The target is 2-amino-4-hydroxy-6-hydroxymethyldihydropteridine pyrophosphokinase from Epsilonproteobacteria.

Target sequence: MAVLRKRIGPGLTLLRTELFPCRLPAQTLRRGEREAWIGIGGNLGDVPRRFEHLRHALARSSGIRVLECSPILINPPFGYLEQPDFYNAVLRIATTLSPMELLRRLQGIERRFGRVRTFKDAPRTLDLDILFYGEQRVDLPDLQIPHPHWQDRDSVRLPLSWMRSRLPLRAIRKLKRRRGEADTAP

Starting binder sequence: QGSRPFIESQLKKIRSFLEQYKNDDSKKIEKEVEKIKKEKDLKEMKKKFLELLKEYQKYVDSVLDE

Backbone model:
């Protein structure tokens, strides 16, 4: 698998592979489709190769089309210092699945990829997160959309910044109300 | 999440995955799973579990390659 690495800051590397980045020529949603944004991550094993397999698995999944993949970010771990570096990317998809159907489908893919849970601050095998689902808000015990940390993490912000697709930021900020920035009055 | 029941639940998931794709590597990992289940010191159990994950993920990645 061909790979290209580019250092972009202290401990931060952009990695290009065969399918990260990728972008379909036609980005228009079909009838009944909604866009969704999926964060992917891991730091154990051959993560770039696993991301390539994951891209294919998503493309073969009924009710999902992958519209764009970001390049891969390699960034240093927080917490347990002896962990490998983290690999992260973002995918934009078109889907006919509801938010809960999409969640269950992603969890099924995680299981097929052998995912196990580990200790807090320990190595991750594979995480798939729904970052956004159209302009909807979902607040359930097992699903929060927009993802509560999408704005706070370089592992999401940097891959997003490298994509040609754009988040509808004005609508998303309305859903969040206040994004942790200081609310200072002068 | 760092408890013995938590680790045992994850080892059960690992064993379930290994049953789908048996080979020499899965047998080696299965033996390590059994050693970890018998480990009485929780701190050592955690350490062995984290070390096992490296070999398990290497096996999983190889299975995904076909």
């Amino acid at each position: 698998m061909a790979v290209l690495r580019k250092r972009i800051g202290p401990g931060l590397t952009l990695l290009r592979t065969e399918l990260f980045p990728c972008r379909l020529p036609a980005q228009t949603l079909r009838r009944g489709e909604r866009e969704a944004w999926i964060g992917i991550g891991g730091n154990l094993g051959d993560v770039p190769r696993r991301f390539e397999h994951l891209r294919h698995a998503l493309a073969r999944s009924s009710g999902i089309r992958v519209l764009e993949c970001s390049p891969i970010l390699i960034n240093p771990p927080f917490g347990y210092l002896e962990q490998p570096d983290f690999y992260n990317a973002v995918l934009r998809i078109a889907t006919t699945l509801s938010p809960m159907e999409l969640l269950r489908r992603l969890q099924g893919i995680e299981r097929r990829f052998g995912r196990v849970r580990t200790f807090k601050d320990a190595p991750r095998t594979l995480d798939l997160d729904i970052l956004f689902y159209g302009e909807q808000r979902v607040d359930l015990p097992d699903l929060q959309i927009p993802h509560p940390h999408w704005q706070d993490r370089d592992s999401v912000r940097l891959p997003l910044s490298w994509m040609r697709s754009r988040l509808p930021l004005r609508a998303i900020r309305k859903l969040k109300r206040r994004r942790g920035e200081a609310d200072t009055a002068p | 999440q760092g408890s013995r029941p938590f680790i045992e639940s994850q080892l059960k998931k690992i064993r379930s995955f290994l049953e789908q794709y048996k080979n020499d590597d899965s047998k080696k990992i299965e033996k390590e799973v059994e050693k970890i289940k018998k480990e009485k010191d929780l701190k050592e159990m955690k350490k062995k579990f984290l070390e096992l994950l490296k070999e398990y993920q290497k096996y999983v990645d190889s299975v995904l390659d076909e």

All structures here were computed rather than measured, so every effect on binding is a prediction.

## Variant 1

Binder Phe17 to Met and Gln57 to His together produced a large predicted loss, and the starting binder remained the working design. Phe17, in helix 1, had rested against target Gly114, while Gln57, in helix 3, had lain against target Leu44, Arg50 and Thr125. The variant could not be placed reliably on the target. Losing the flat ring at position 17 or introducing a rigid one at position 57 could have been responsible.

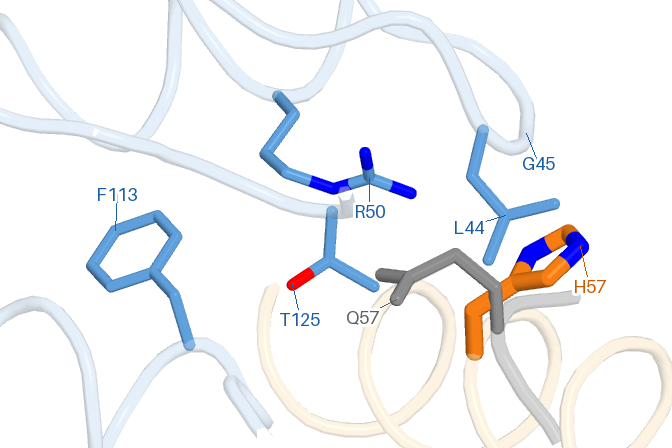
Binder Gln57 to His near target Leu44, Arg50 and Thr125, with the old side chain gray, the new one orange and target residues blue. Each close-up shows one of several predicted models, with close polar atoms joined by dashes; the description keeps to bonds found in a majority of the models.

## Variant 2

With binder Phe17 to Asp alone, the modelled interaction got weaker, and Phe17 was retained. No dependable binding geometry emerged. Target Gly114 has no side chain, leaving its backbone open to a broad aromatic face. A short, charged Asp probably could not provide that cover and would be costly to shield from water.

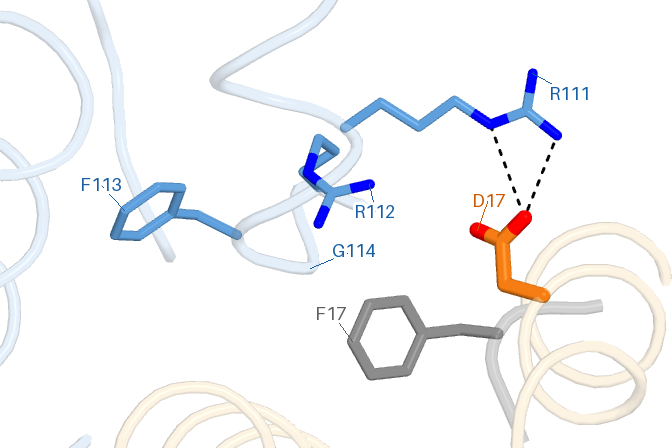
Binder Phe17 to Asp beside target Arg111, Arg112, Phe113 and Gly114.

## Variant 3

Binder Gln57 to Met gave a large predicted gain and was adopted into the working design. Met touched the same target residues as Gln had: Leu44, Arg50 and Thr125. One helical turn away, binder Leu53 gained contacts with target Leu44 and Val116. The site therefore seemed to suit a flexible, nonpolar chain, which could fit against Leu44 and the aliphatic part of Arg50 without burying a polar amide.

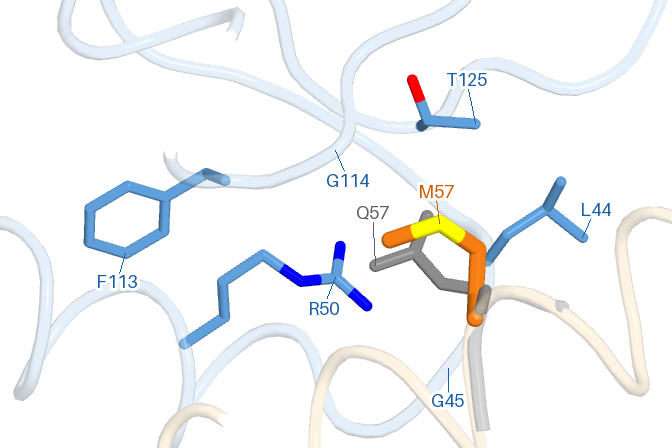
Binder Gln57 to Met among target Leu44, Gly45, Arg50, Phe113, Gly114 and Thr125.

## Variant 4

The binder mutations Lys13 to Asn, Lys46 to Leu and Val60 to Thr underperformed by a wide margin in silico and were discarded. Lys13, in helix 1, had sat near the like charge of target Arg117. In helix 3, Lys46 had leaned on target Phe119, and Val60 had grazed target Phe113 and Gly114. The variant's position on the target was uncertain. A hydroxyl at position 60 may have been poorly suited beside Phe113, but no mutation was tested separately.

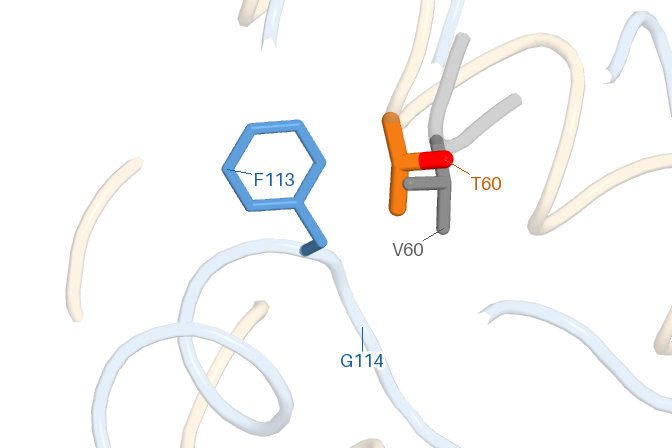
Binder Val60 to Thr next to target Phe113 and Gly114.

## Variant 5

Changing binder Asp61 to Gln and Leu64 to Val made the modelled interaction much weaker, so neither was kept. Near the end of helix 3, Asp61 had formed a salt bridge with target Arg50 and a hydrogen bond to the backbone of target Asp46. Leu64 had contacted target His53 and Phe113. No reliable complex was obtained, plausibly because neutral Gln could not form the salt bridge, because Val had less reach, or both.

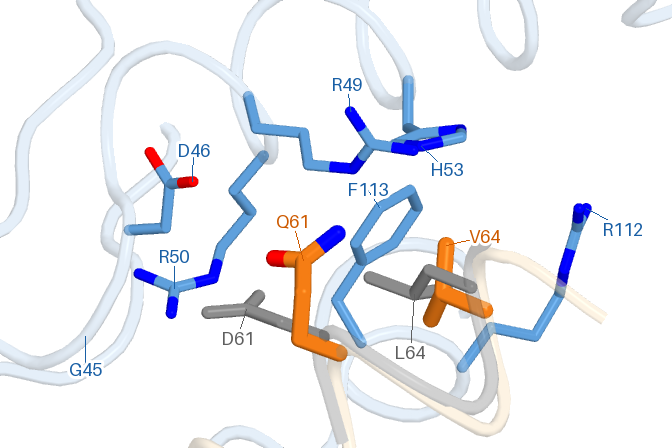
Binder Leu64 to Val and Asp61 to Gln, with target Asp46, Arg49, Arg50, His53 and Phe113 among the residues shown.

## Variant 6

Binder Lys13 to Arg left the predicted interaction essentially unchanged, and the working design kept Lys. Whereas Lys had lain close to positively charged target Arg117, the new Arg formed a hydrogen bond to the backbone of target Arg115. That bond brought no evident benefit, perhaps because the mutation still left a positive charge beside an arginine-rich loop.

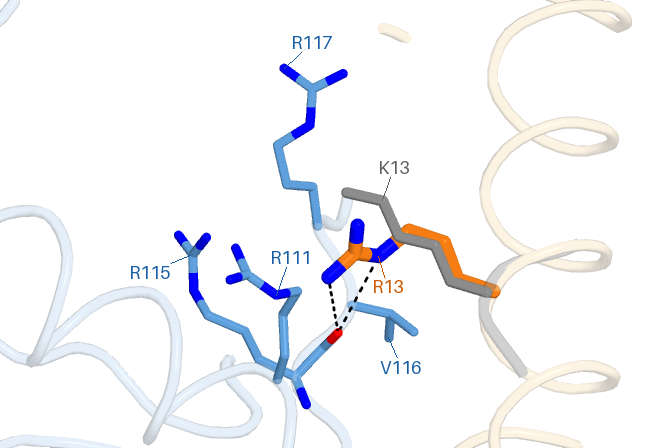
Binder Lys13 to Arg near target Arg111, Arg115, Val116 and Arg117.

## Variant 7

Binder Gly2 to Pro, combined with Gln10 to Glu, outperformed the working design in silico, and both mutations were carried forward. In the N-terminal loop, Gly2 had only brushed target Phe119, whereas the Pro ring settled against it. In helix 1, Glu10 preserved the contact with target Arg117 and the hydrogen bond to its backbone, and added a salt bridge to its side chain. Binder Leu50 also gained a contact with target Ala122. Better nonpolar cover and charge pairing were both plausible contributors.

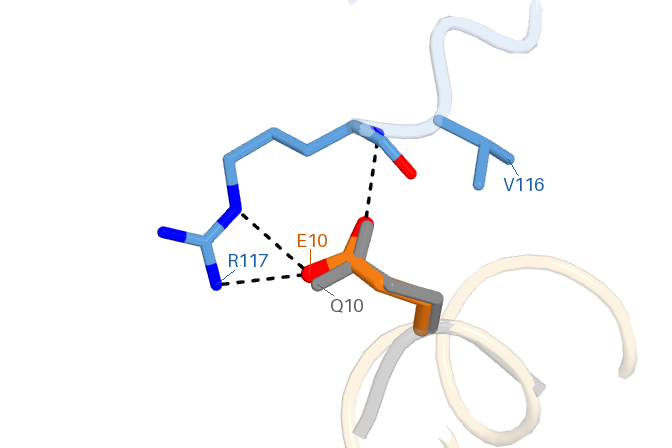
Binder Gln10 to Glu alongside target Val116 and Arg117.

## Variant 8

A large predicted loss followed binder Glu10 to Gln, Tyr56 to Val and Asp65 to Arg, and the set was dropped. Glu10 had paired with target Arg117. In helix 3, Tyr56 had covered target Gly114 and hydrogen-bonded to its backbone, while Asp65 had made a salt bridge with target Arg49 and a hydrogen bond to target His53. The binding mode was unresolved. Since earlier working designs had accommodated Gln10, suspicion fell more on losing the Tyr ring and hydroxyl, or on placing a positive charge opposite Arg49.

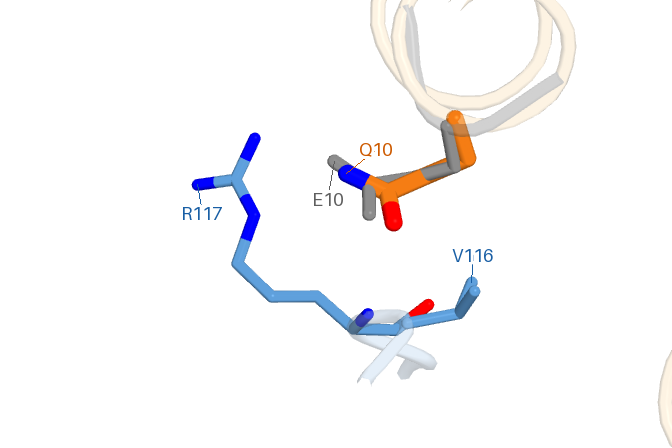
Binder Glu10 to Gln near target Val116 and Arg117, with the variant overlaid on the earlier design's pose.

## Variant 9

Binder Lys12 to Asn was about equal to the working design by the score and was not taken up. Neither side chain at this helix 1 position made lasting contact with the target, which probably explained the tolerance. Elsewhere, binder Leu50 exchanged its contact with target Ala122 for one with the adjacent Pro123.

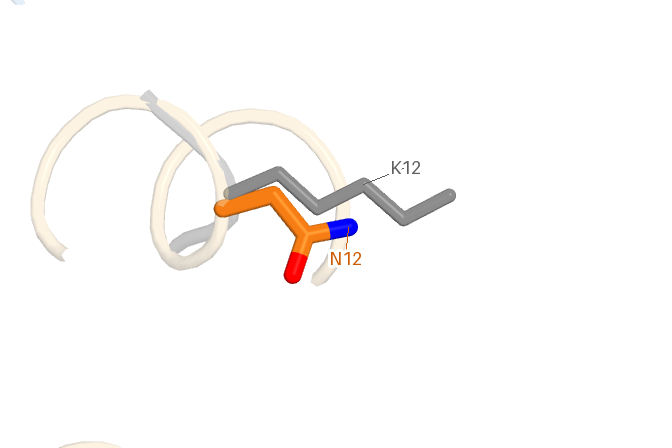
Binder Lys12 to Asn, with no target residue close enough to be drawn.

## Variant 10

Binder Leu53 to Ala and Val60 to Ser, made together, were far inferior by the score and were rejected. Leu53 had spanned target Leu44 and Val116, and Val60 had lightly touched target Phe113 and Gly114. The model gave no trustworthy placement for the variant. Both substitutions removed hydrophobic bulk from the binding face of helix 3, probably leaving gaps. As in variant 4, a polar residue at position 60 accompanied a predicted loss without being isolated as its cause.

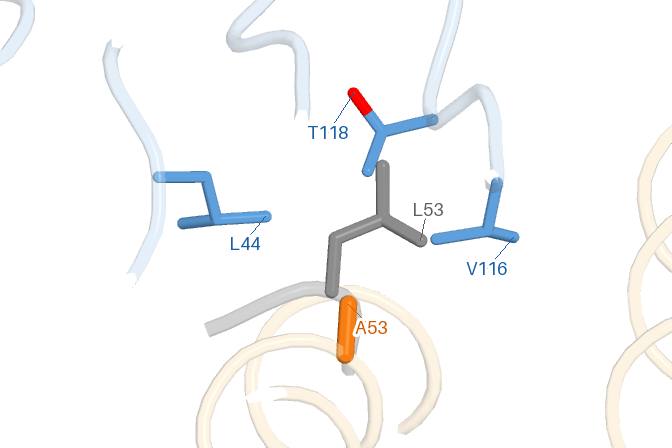
Binder Leu53 to Ala facing target Leu44, Val116 and Thr118.

## Variant 11

The modelled interaction got stronger with binder Ser9 to Glu, Asp25 to Ser and Lys46 to Val, and all three entered the working design. Glu9, in helix 1, only skimmed target Arg117, as Ser had. Position 25, in helix 2, stayed clear of the interface. Val46 took over the contact that Lys had made with target Phe119, while binder Phe49 lost its contact with that ring and binder Leu50 lost target Ala122.

These contacts did not readily explain the gain, although an acid near Arg117 or a nonpolar partner for Phe119 may have helped. The tolerance of Val also suggested that losing Lys46 had not itself been the problem in variant 4.

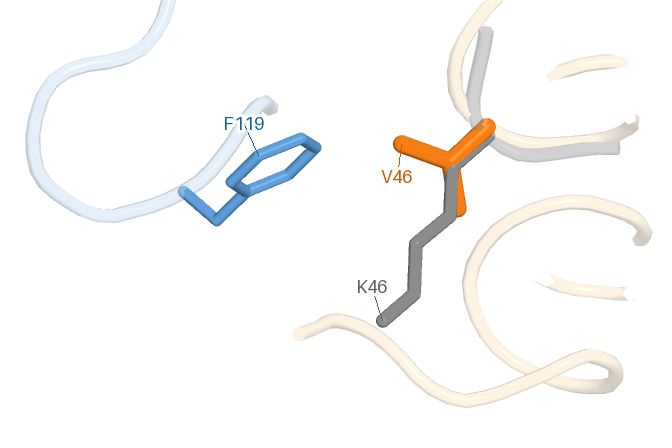
Binder Lys46 to Val beside target Phe119.

## Variant 12

Binder Phe49 to Ile with Asp65 to His caused a large predicted loss, leaving the working design as it was. Phe49, in helix 3, had reached target Val116, but Ile made no persistent target contact. His65 lay against target His53 and Phe113 and made a backbone hydrogen bond with His53, yet lacked the salt bridge from Asp to target Arg49. Binder Glu10 also lost its salt bridge to target Arg117, and binder Leu64 its contact with target His53. The new contacts apparently could not offset losses spread across the interface.

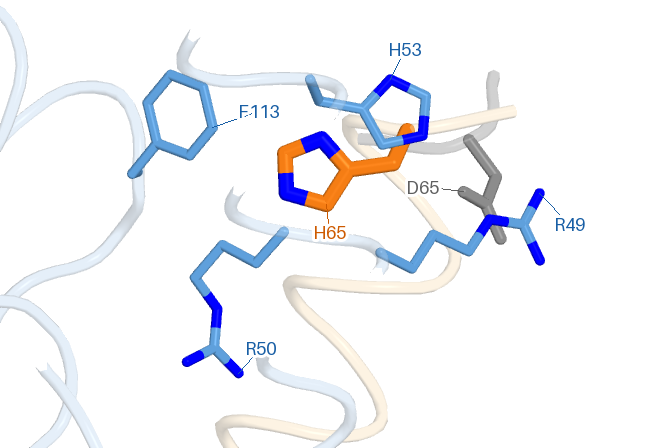
Binder Asp65 to His near target Arg49, Arg50, His53 and Phe113.

## Variant 13

Binder Ile7 to Leu, Met45 to Ala and Lys48 to Arg made no appreciable difference in silico and were not retained. Position 7, in helix 1, and positions 45 and 48, in helix 3, had no sustained target contact before or after mutation. Ile7 had touched target Phe119 in the starting complex but no longer did so in the working design.

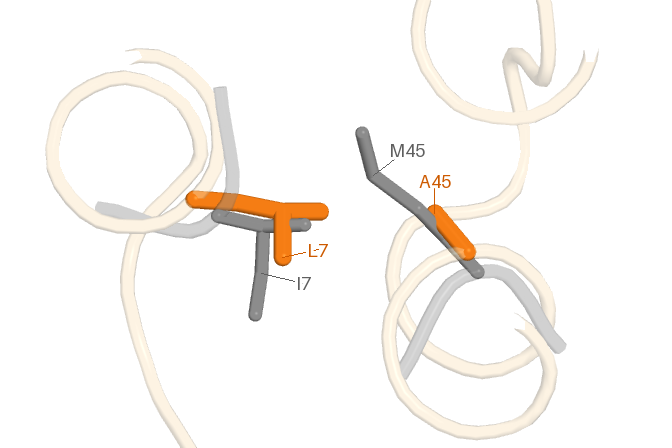
Binder Ile7 to Leu and Met45 to Ala, with no target residue near enough to be shown.

## Variant 14

With binder Phe6 to Met, Glu10 to Asp and Leu53 to His, the modelled interaction got far weaker, and the variant was set aside. Phe6, in helix 1, had lain along target Arg117 and Thr118. Glu10 had touched target Val116 and bonded to both the backbone and side chain of Arg117, while Leu53 had contacted target Leu44 and Val116. No convincing arrangement of the complex was found. Possible causes were the missing ring at position 6, the shorter reach of Asp, and a polar imidazole on a hydrophobic patch.

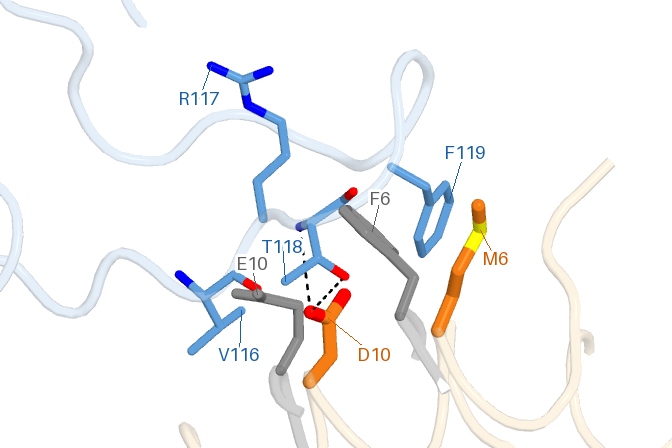
Binder Glu10 to Asp and Phe6 to Met along target Val116, Arg117, Thr118 and Phe119.

## Variant 15

Binder Lys22 to Pro brought neither a predicted gain nor a loss, and Lys was kept. The position lay in the loop after helix 1, and neither residue engaged the target. Proline restricts the backbone, but this loop appeared to accept it.

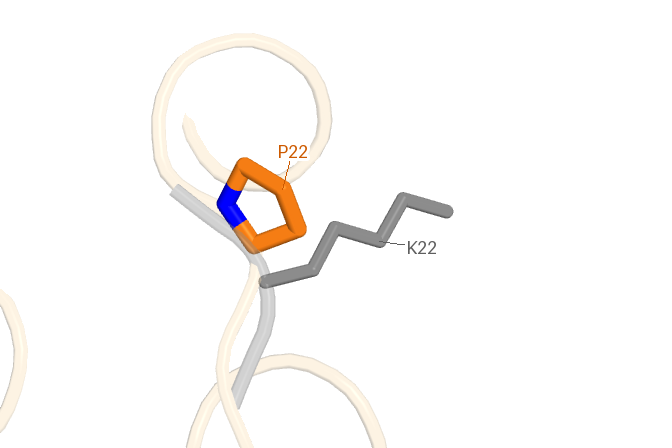
Binder Lys22 to Pro, with no target residue within drawing range.

## Variant 16

Binder Leu50 to Gly together with Leu64 to Phe underperformed greatly in silico and was not adopted. Leu50 had contacted target Phe119 and Pro123; Gly reached neither and may also have destabilized helix 3. Phe64 maintained the contacts with target His53 and Phe113 and added a backbone hydrogen bond with His53. Binder Phe49 regained target Phe119, but binder Met57 lost target Arg50. Removing the Leu50 side chain was a likely cause, though the larger ring at position 64 could also have shifted the helix.

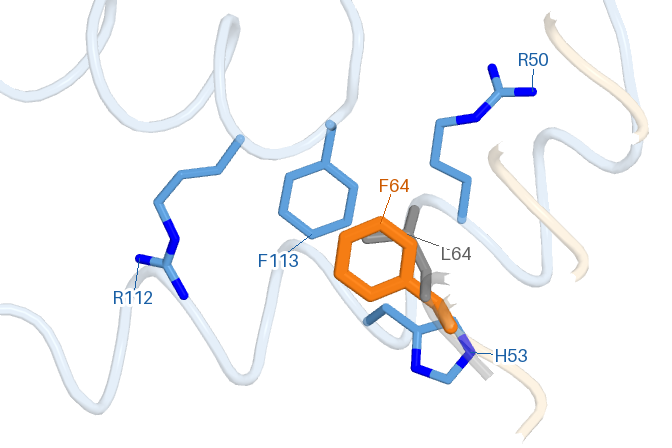
Binder Leu64 to Phe near target Arg50, His53, Arg112 and Phe113.

## Final design and target preferences

The best design overall was variant 11, which was far superior to the start by the score and had a confidently modelled interface. It carried Gly2 to Pro, Ser9 to Glu, Gln10 to Glu, Asp25 to Ser, Lys46 to Val and Gln57 to Met.

Final binder sequence: QPSRPFIEEELKKIRSFLEQYKNDSSKKIEKEVEKIKKEKDLKEMVKKFLELLKEYMKYVDSVLDE

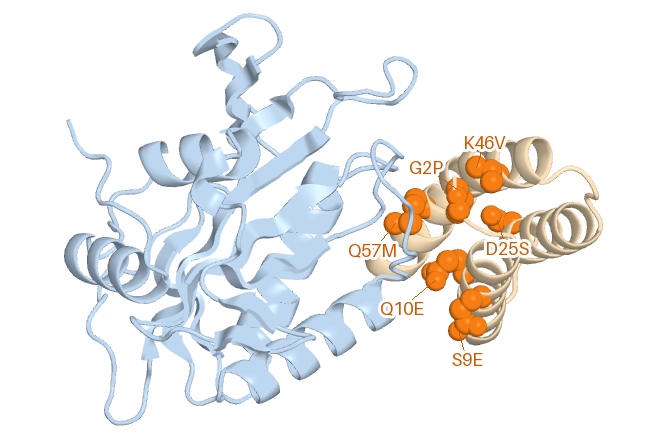
The final complex, with the target pale blue, the binder pale orange and side chains that differ from the start as orange spheres.

The predictions favored a nonpolar face on binder helices 1 and 3. The clearest single preference was for flexible, hydrophobic Met57 against target Leu44, Arg50 and Thr125. Binder Leu53 joined it at target Leu44 and, with Ile14 and Phe49, covered target Val116. Binder Pro2, Val46 and Leu50 surrounded target Phe119, and binder Leu64 met target His53 and Phe113. Aromatic rings suited the target's loop, with binder Phe6 along Arg117 and Thr118, and binder Phe17 and Tyr56 over Gly114, where Tyr56 also hydrogen-bonded to the backbone.

Around this face, the predictions favored acids opposite the target's arginines: binder Glu10 for Arg117, Asp61 for Arg50 and Asp65 for Arg49. They disfavored Asp at binder position 17, as well as combinations that neutralized or reversed those acids, shrank the hydrophobic side chains, or put polar groups at binder positions 53 and 60. Because most predicted losses involved several mutations, these individual preferences remained inferences. The substitutions tried at binder positions 7, 12, 22, 45 and 48, which lacked lasting target contact, offered no predicted advantage.